# Designing a minibinder for RimP

A leucine at the start of a helix marks this site on ribosome maturation factor RimP from a Chlorobiota bacterium. The starting binder, 70 residues long, rests its helix nearby and pairs its third strand with a target strand.

Target sequence: MPLELPGEIRSLLENACSKQHATLIDAILRGTKERMILELFVDTPEGISLEQCENINRDLLKQSETNAFLDAIRSIEVSSPGVDRPLTHWWQYPRNIGRVLEFTFLNEEIHKHGSYTLLEADEHGIVCRDSKQSKKSGNENTTFSFPYSEIQKAIVKISFN

Starting binder: RSDYELVFIVIFEDDEGNYLEFTIAIRAFDDDFELRLSEALELAKELYEELEEAGFEALEVVVKLEEEEE

A model of the two together, with the target as the first chain:
Amino acid sequence: MPLELPGEIRSLLENACSKQHATLIDAILRGTKERMILELFVDTPEGISLEQCENINRDLLKQSETNAFLDAIRSIEVSSPGVDRPLTHWWQYPRNIGRVLEFTFLNEEIHKHGSYTLLEADEHGIVCRDSKQSKKSGNENTTFSFPYSEIQKAIVKISFN
Amino acid sequence: RSDYELVFIVIFEDDEGNYLEFTIAIRAFDDDFELRLSEALELAKELYEELEEAGFEALEVVVKLEEEEE
Repeated sequence: MPLELPGEIRSLLENACSKQHATLIDAILRGTKERMILELFVDTPEGISLEQCENINRDLLKQSETNAFLDAIRSIEVSSPGVDRPLTHWWQYPRNIGRVLEFTFLNEEIHKHGSYTLLEADEHGIVCRDSKQSKKSGNENTTFSFPYSEIQKAIVKISFN
Repeated sequence: RSDYELVFIVIFEDDEGNYLEFTIAIRAFDDDFELRLSEALELAKELYEELEEAGFEALEVVVKLEEEEE
């Protein structure tokens, strides 16, 4: 059977994150039986800080003194979500205003998949501009409004130039 | 002997899209790990603040803590 994270452990991890006013985005158990690694991906509206990650990690280390599952973990990694992970909460969008995102939508007939520049974001949805906009015939200011319920996946597009 | 390894990794982006990674790694061999951890955290925090004041934005933050048994 593959190793799975017990539900009571997931709740414990969520509580540790909430003490830092942060949200547990994902938790992954990997490695070998002799060297198990617990990865936490954590975020806040402002972006998770180094101190918040360290505080969470230290909290979990302290709890391992009384929790056998945590005591068996060799390495605890607490991190921000990687830049290539999909945004999964509305409050992750505002700090990405001005960036290009790759979108897929639940209904492709209503909203075209592709790259868009994020212009506005709030708790209800976003406003974007098609990043592939041509200079032809002055059609440069078309904007799109996407409710979060219509977005299947949104990933920040990172340029290396 | 018991070893602990703590690694802080932060990836920053400047306003021109250039990336900077800094890594702070410490190893402790005895019971004063908490003191060394606190010292490393203060150094990392100072560097973090200095880079933010210089216009870098943190993109990714990782804290790894590993315990070695001897």

All structures and binding effects here are computed, and only experiments could confirm them. Each variant is compared with the working design, the best so far, and every change is to the binder.

## 1. Along the helix

Is binding lost with p.Leu37Tyr/p.Lys45Asn/p.Tyr48Ile? No, it is predicted to hold steady. Tyr37 keeps the leucine's contact with target Glu54 but not Arg58, and Asn45 gives up a salt bridge to target Glu51. Ile48 newly packs against target Leu50, so gains may offset losses. The starting binder remains the working design.

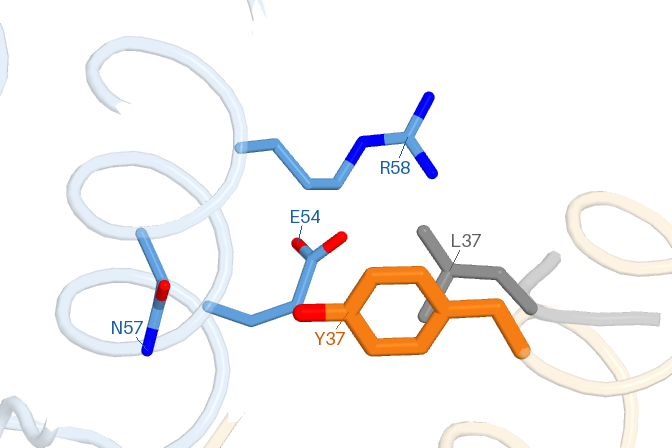
The p.Leu37Tyr change near target Glu54 and Arg58, with the old side chain gray, the new one orange and target residues blue. Here and below, any dashes link polar atoms that lie close in one sampled model; the text counts only contacts that most of the models share.

## 2. Late in the third strand

Would p.Glu66Arg bind less well than the working design? Yes, far less well in the prediction, with no reliable placement on the target. Glu66 forms a salt bridge with target Arg35 and lies against Arg74 and Ser75. An arginine here probably meets repulsion, and the glutamate stays.

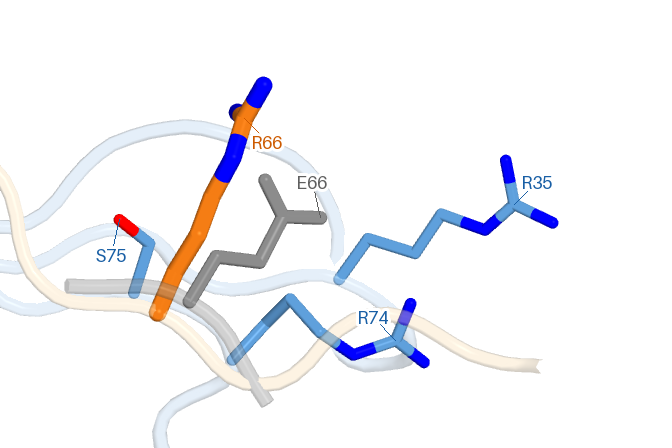
The p.Glu66Arg change with target Arg35, Arg74 and Ser75.

## 3. Across the sheet

Is there any benefit from p.Glu13Arg/p.Tyr19Asp/p.Glu66Asp? None: the set is a predicted liability, leaves the binding position uncertain and is dropped. Arg13 reverses a charge paired with target Arg99, Asp19 removes a ring resting on target Ile158 and Phe160, and Asp66 shortens the reach toward target Arg35. Any of these could be responsible.

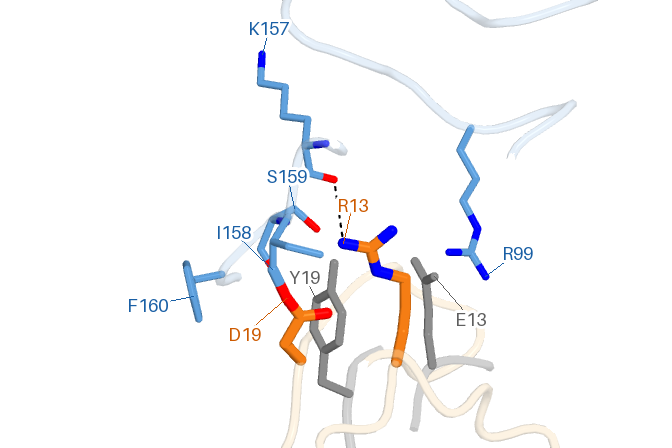
The p.Tyr19Asp and p.Glu13Arg changes with target Arg99, Ile158 and Phe160.

## 4. Early in the helix

Would p.Glu34Asp be preferred over the working design? Yes, it is expected to bind better. Glu34 only grazes target Arg58, whereas Asp34 forms a salt bridge with it, perhaps because the shorter side chain positions the charge better. Although binder Lys45 loses its bridge to target Glu51, this becomes the working design.

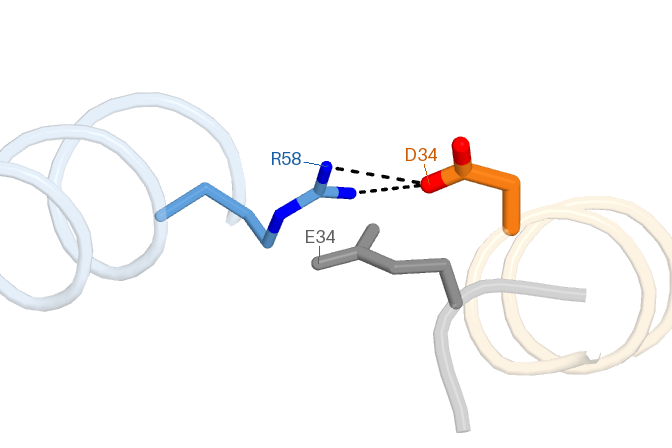
The p.Glu34Asp change beside target Arg58.

## 5. The first strand

Does binding decline with p.Glu13Ile? No, the predicted gain is large, and Ile13 is kept. It trades a salt bridge with target Arg99 for packing on target Phe160. Binder Glu57 takes over the bridge, and binder Gly17 gains a backbone hydrogen bond to target Asn161. The design seems to add hydrophobic contact without leaving the arginine unpaired.

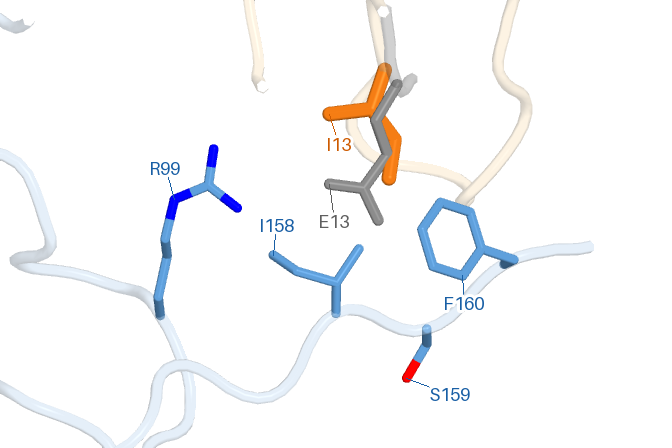
The p.Glu13Ile change with target Arg99 and Phe160.

## 6. Early in the third strand

Would p.Glu57Asn bind less well? No, about as well in the model. Asn57 loses the glutamate's bridge to target Arg99 and finds no lasting partner. That bridge apparently adds little, as is common where water competes for the charges. The working design keeps Glu57.

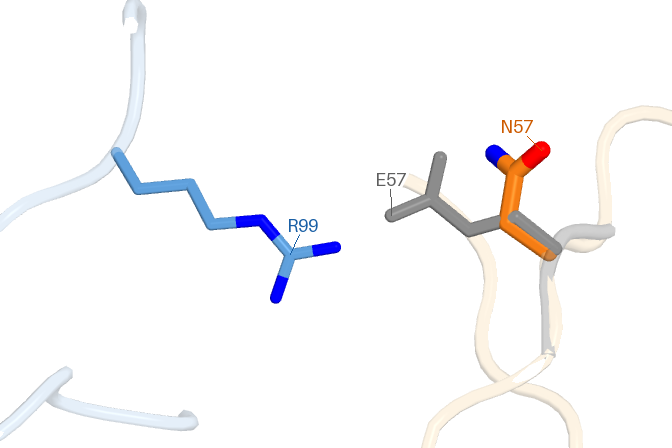
The p.Glu57Asn change beside target Arg99.

## 7. Facing a target loop

Does p.Glu60Lys bring any benefit? None: it is a large predicted liability and is rejected. Glu60 brushes target Ser80, Gly82 and Val83, while Lys60 packs on Gly82. Elsewhere, some contacts form and others vanish, including binder Gly17's hydrogen bond to target Asn161. These shifts do not clearly explain so large a drop.

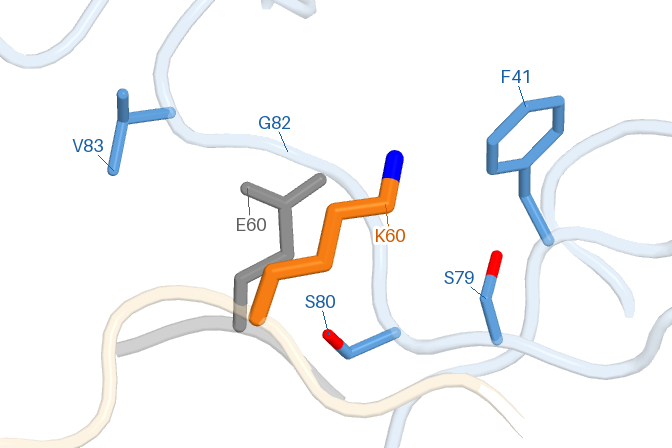
The p.Glu60Lys change with target Ser80, Gly82 and Val83.

## 8. The second and third strands

Would p.Gly17Ile/p.Lys64Arg/p.Leu65Asp be preferred? No, the working design is predicted to bind far better, and the variant finds no convincing fit. Ile17 replaces the flexible glycine bonded to target Asn161, and Arg64 keeps a positive charge by target Glu77. Asp65 puts a charge where leucine packs on target Asn57 and Leu61. Burying it could be costly, though no change is isolated.

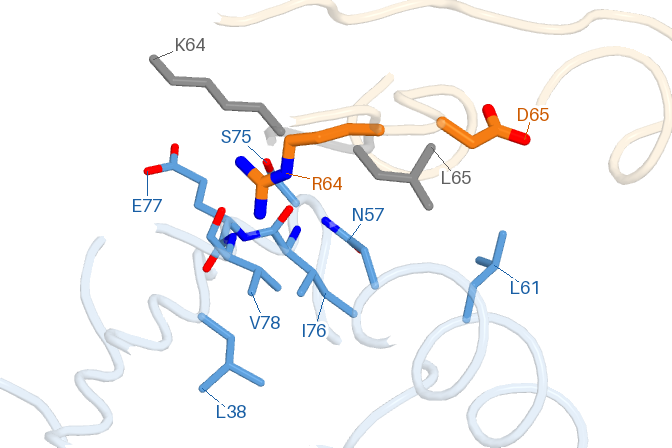
The p.Leu65Asp and p.Lys64Arg changes, laid onto the earlier design's pose, with target Asn57, Leu61 and Glu77.

## 9. Helix and strand together

Is binding lost with p.Ala44Val/p.Leu65Tyr/p.Glu66Lys? Yes, predicted binding falls sharply, so none is kept. Val44 packs more fully on target Leu50, and Tyr65 adds hydrogen bonds to target Glu54 and Ser75. However, Lys66 forfeits the glutamate's bridges to target Arg35 and Arg74, and binder Asp34 parts from target Arg58. The charge reversal is a likely suspect, given the earlier p.Glu66Arg result.

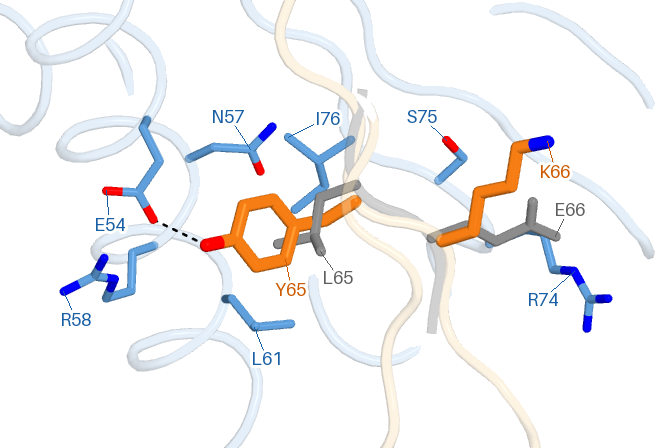
The p.Leu65Tyr and p.Glu66Lys changes with target Glu54, Leu61, Arg74 and Ser75.

## 10. Midway along the third strand

Would p.Lys64Arg alone bind less well? No, it is computed to bind about as well, and Lys64 stays. Both side chains lie against target Glu77, and the arginine adds a salt bridge to no evident advantage. This points toward the other changes as the trouble in variant 8.

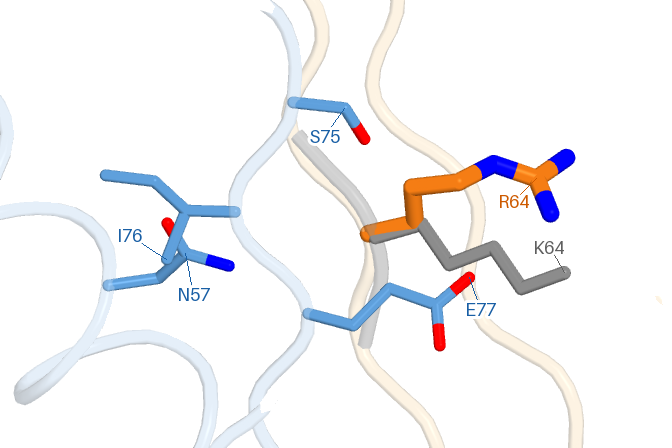
The p.Lys64Arg change beside target Glu77.

## 11. Around the target leucine

Is anything gained from p.Tyr48Val/p.Val61Leu? No, the pair is a predicted liability and is set aside. Binder Leu61 reaches beyond target Leu50 to Ile48 and Ser49, keeping its backbone bonds to target Ser80. But Val48 scarcely reaches Leu50, which the tyrosine covers in the working design, and binder Val63 also loses that contact. Poorer coverage may outweigh the added reach.

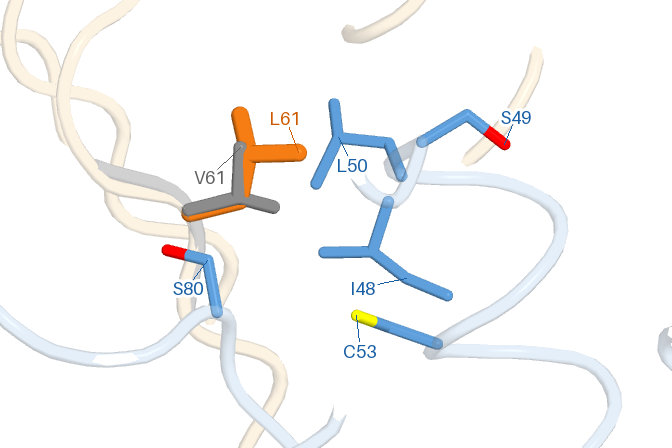
The p.Val61Leu change with target Ile48, Ser49, Leu50 and Ser80.

## 12. Sheet and tail

Would p.Ile13Phe/p.Lys64Asp/p.Glu69Leu be preferred? No, the working design is far ahead in predicted binding, and the variant cannot be placed reliably. Phe13 may crowd target Phe160, where isoleucine fits, and Asp64 may repel target Glu77. Leu69 replaces a tail residue with no stable target contact. Their effects cannot be separated.

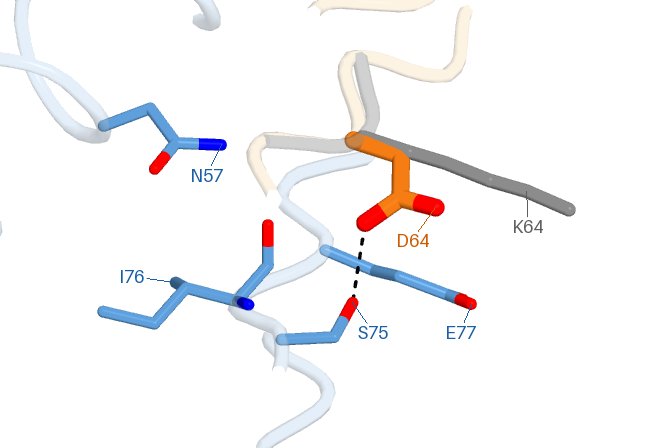
The p.Lys64Asp change with target Ser75 and Glu77.

## 13. Position 66

Does binding decline with p.Glu66Tyr? Yes, it is predicted to weaken, and Glu66 stays. The ring rests on target Ser75 but cannot replace the bridges to target Arg35 and Arg74. Binder Glu67 also loses a backbone hydrogen bond to Arg74. Even without a charge reversal, removing this acid appears costly.

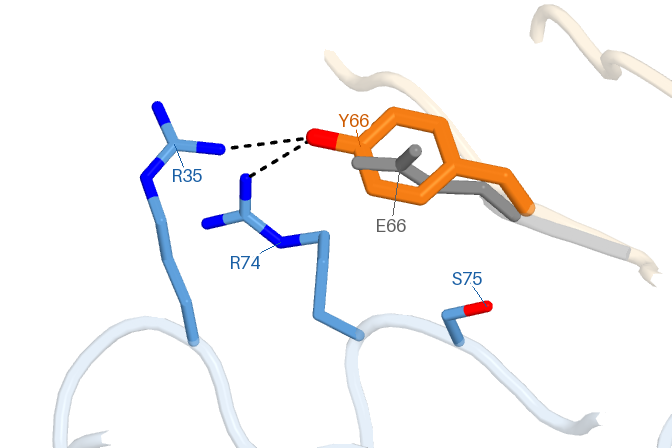
The p.Glu66Tyr change with target Arg35, Arg74 and Ser75.

## 14. Facing the target helix

Would p.Ser38Asp/p.Leu65Ile bind less well? No, it is expected to bind better and becomes the working design. Ser38 has no steady partner, whereas Asp38 bridges to target Arg58 as binder Asp34 lets go, despite sitting near the like charge of target Glu54. Ile65 keeps contact with target Asn57 and the backbone bond to Ile76, but leaves Leu61. Its branched shape suits a strand, though either change could explain the gain.

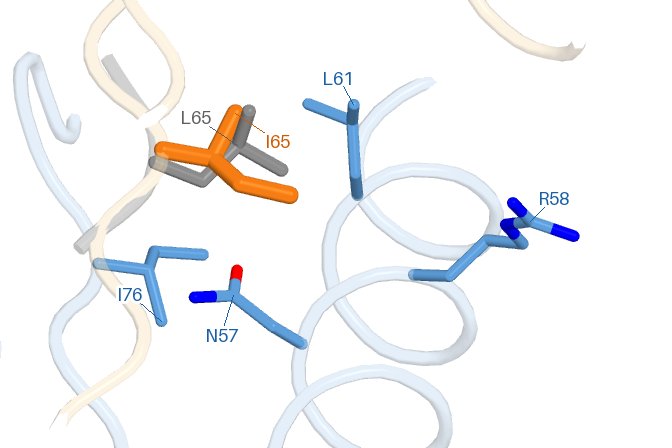
The p.Leu65Ile change with target Asn57, Leu61 and Ile76.

## 15. Both ends of the strand pairing

Is there any benefit from p.Phe33Ile/p.Val61Ile/p.Glu67Lys? Yes, a predicted benefit, and all are carried forward. Ile33 makes less contact with target Leu61 than the phenylalanine does, but binder Ile65 now packs there. Binder Ile61 extends the valine's contact with target Leu50 to Ile48, Ser49 and Cys53. Lys67 keeps the backbone bonds to target Arg74 and adds a salt bridge to Asp71, while binder Asp34 regains target Arg58. Packing and charge pairing may both contribute.

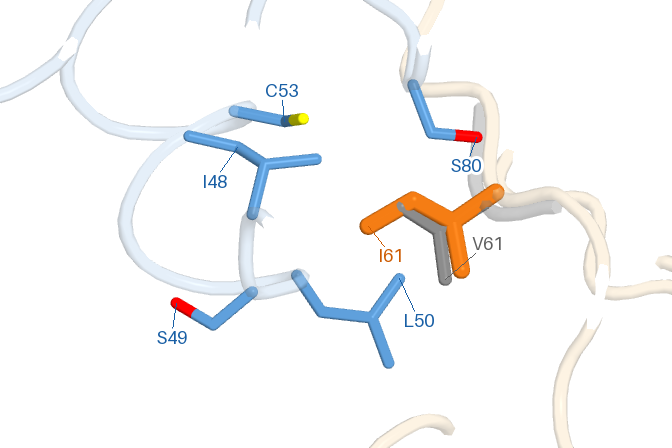
The p.Val61Ile change with target Ile48, Ser49, Leu50 and Cys53.

## 16. Helix, strand and tail

Would p.Leu51Tyr/p.Glu60Lys/p.Glu69Asp be preferred? No, neither design is predicted to bind better, so the working design stands. Binder position 51 stays clear of the target, and Asp69 preserves the bridges that Glu69 now makes to target Arg35 and Arg74. Lys60 again packs on target Gly82. The contacts do not reveal why it is tolerated here, unlike in variant 7.

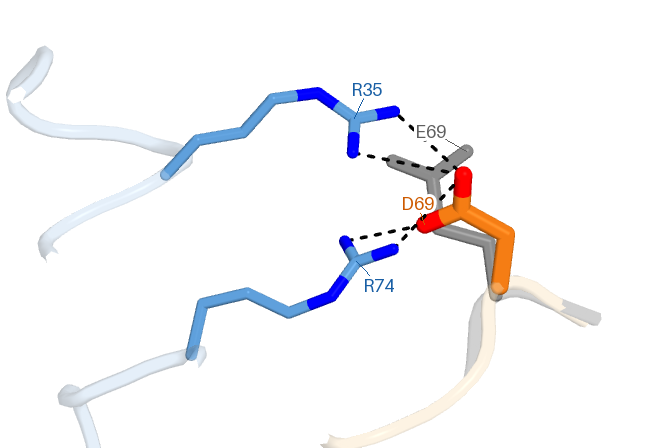
The p.Glu69Asp change with target Arg35 and Arg74.

## What this target wants

The best design is variant 15, carrying p.Glu13Ile/p.Phe33Ile/p.Glu34Asp/p.Ser38Asp/p.Val61Ile/p.Leu65Ile/p.Glu67Lys. It is predicted to bind far better than the start, with a confidently modelled interface.

Final binder: RSDYELVFIVIFIDDEGNYLEFTIAIRAFDDDIDLRLDEALELAKELYEELEEAGFEALEIVVKIEKEEE

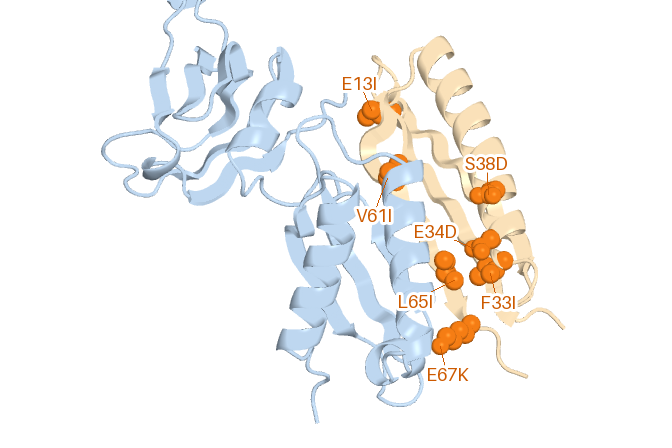
The final complex, with the target pale blue, the binder pale orange and side chains that differ from the start as orange spheres.

The predictions favor a strand whose positions 61, 63, 65 and 67 hydrogen-bond to the backbone of target Ser80, Val78, Ile76 and Arg74. Branched hydrophobic side chains suit 61, 63 and 65, while binder Val10, Leu41 and Tyr48 help cover target Leu50. Isoleucine at 13 gives the largest predicted gain, near target Phe160, although that contact is not evident in the final model.

They also favor matched charges: glutamate at 66 and an acid at 69 near target Arg35 and Arg74, aspartates at 34 and 38 for target Arg58, lysine or arginine at 64 for target Glu77, and lysine at 67 for target Asp71. The support for positions 38 and 67, like that for isoleucine at 61 and 65, comes only from combined changes.

Above all, the predictions argue against replacing Glu66, especially with a positive residue. Lysine at 60 is risky and depends on context. Acids at 64 or 65, and arginine or phenylalanine at 13, appear only in combinations with weaker predicted binding and deserve caution.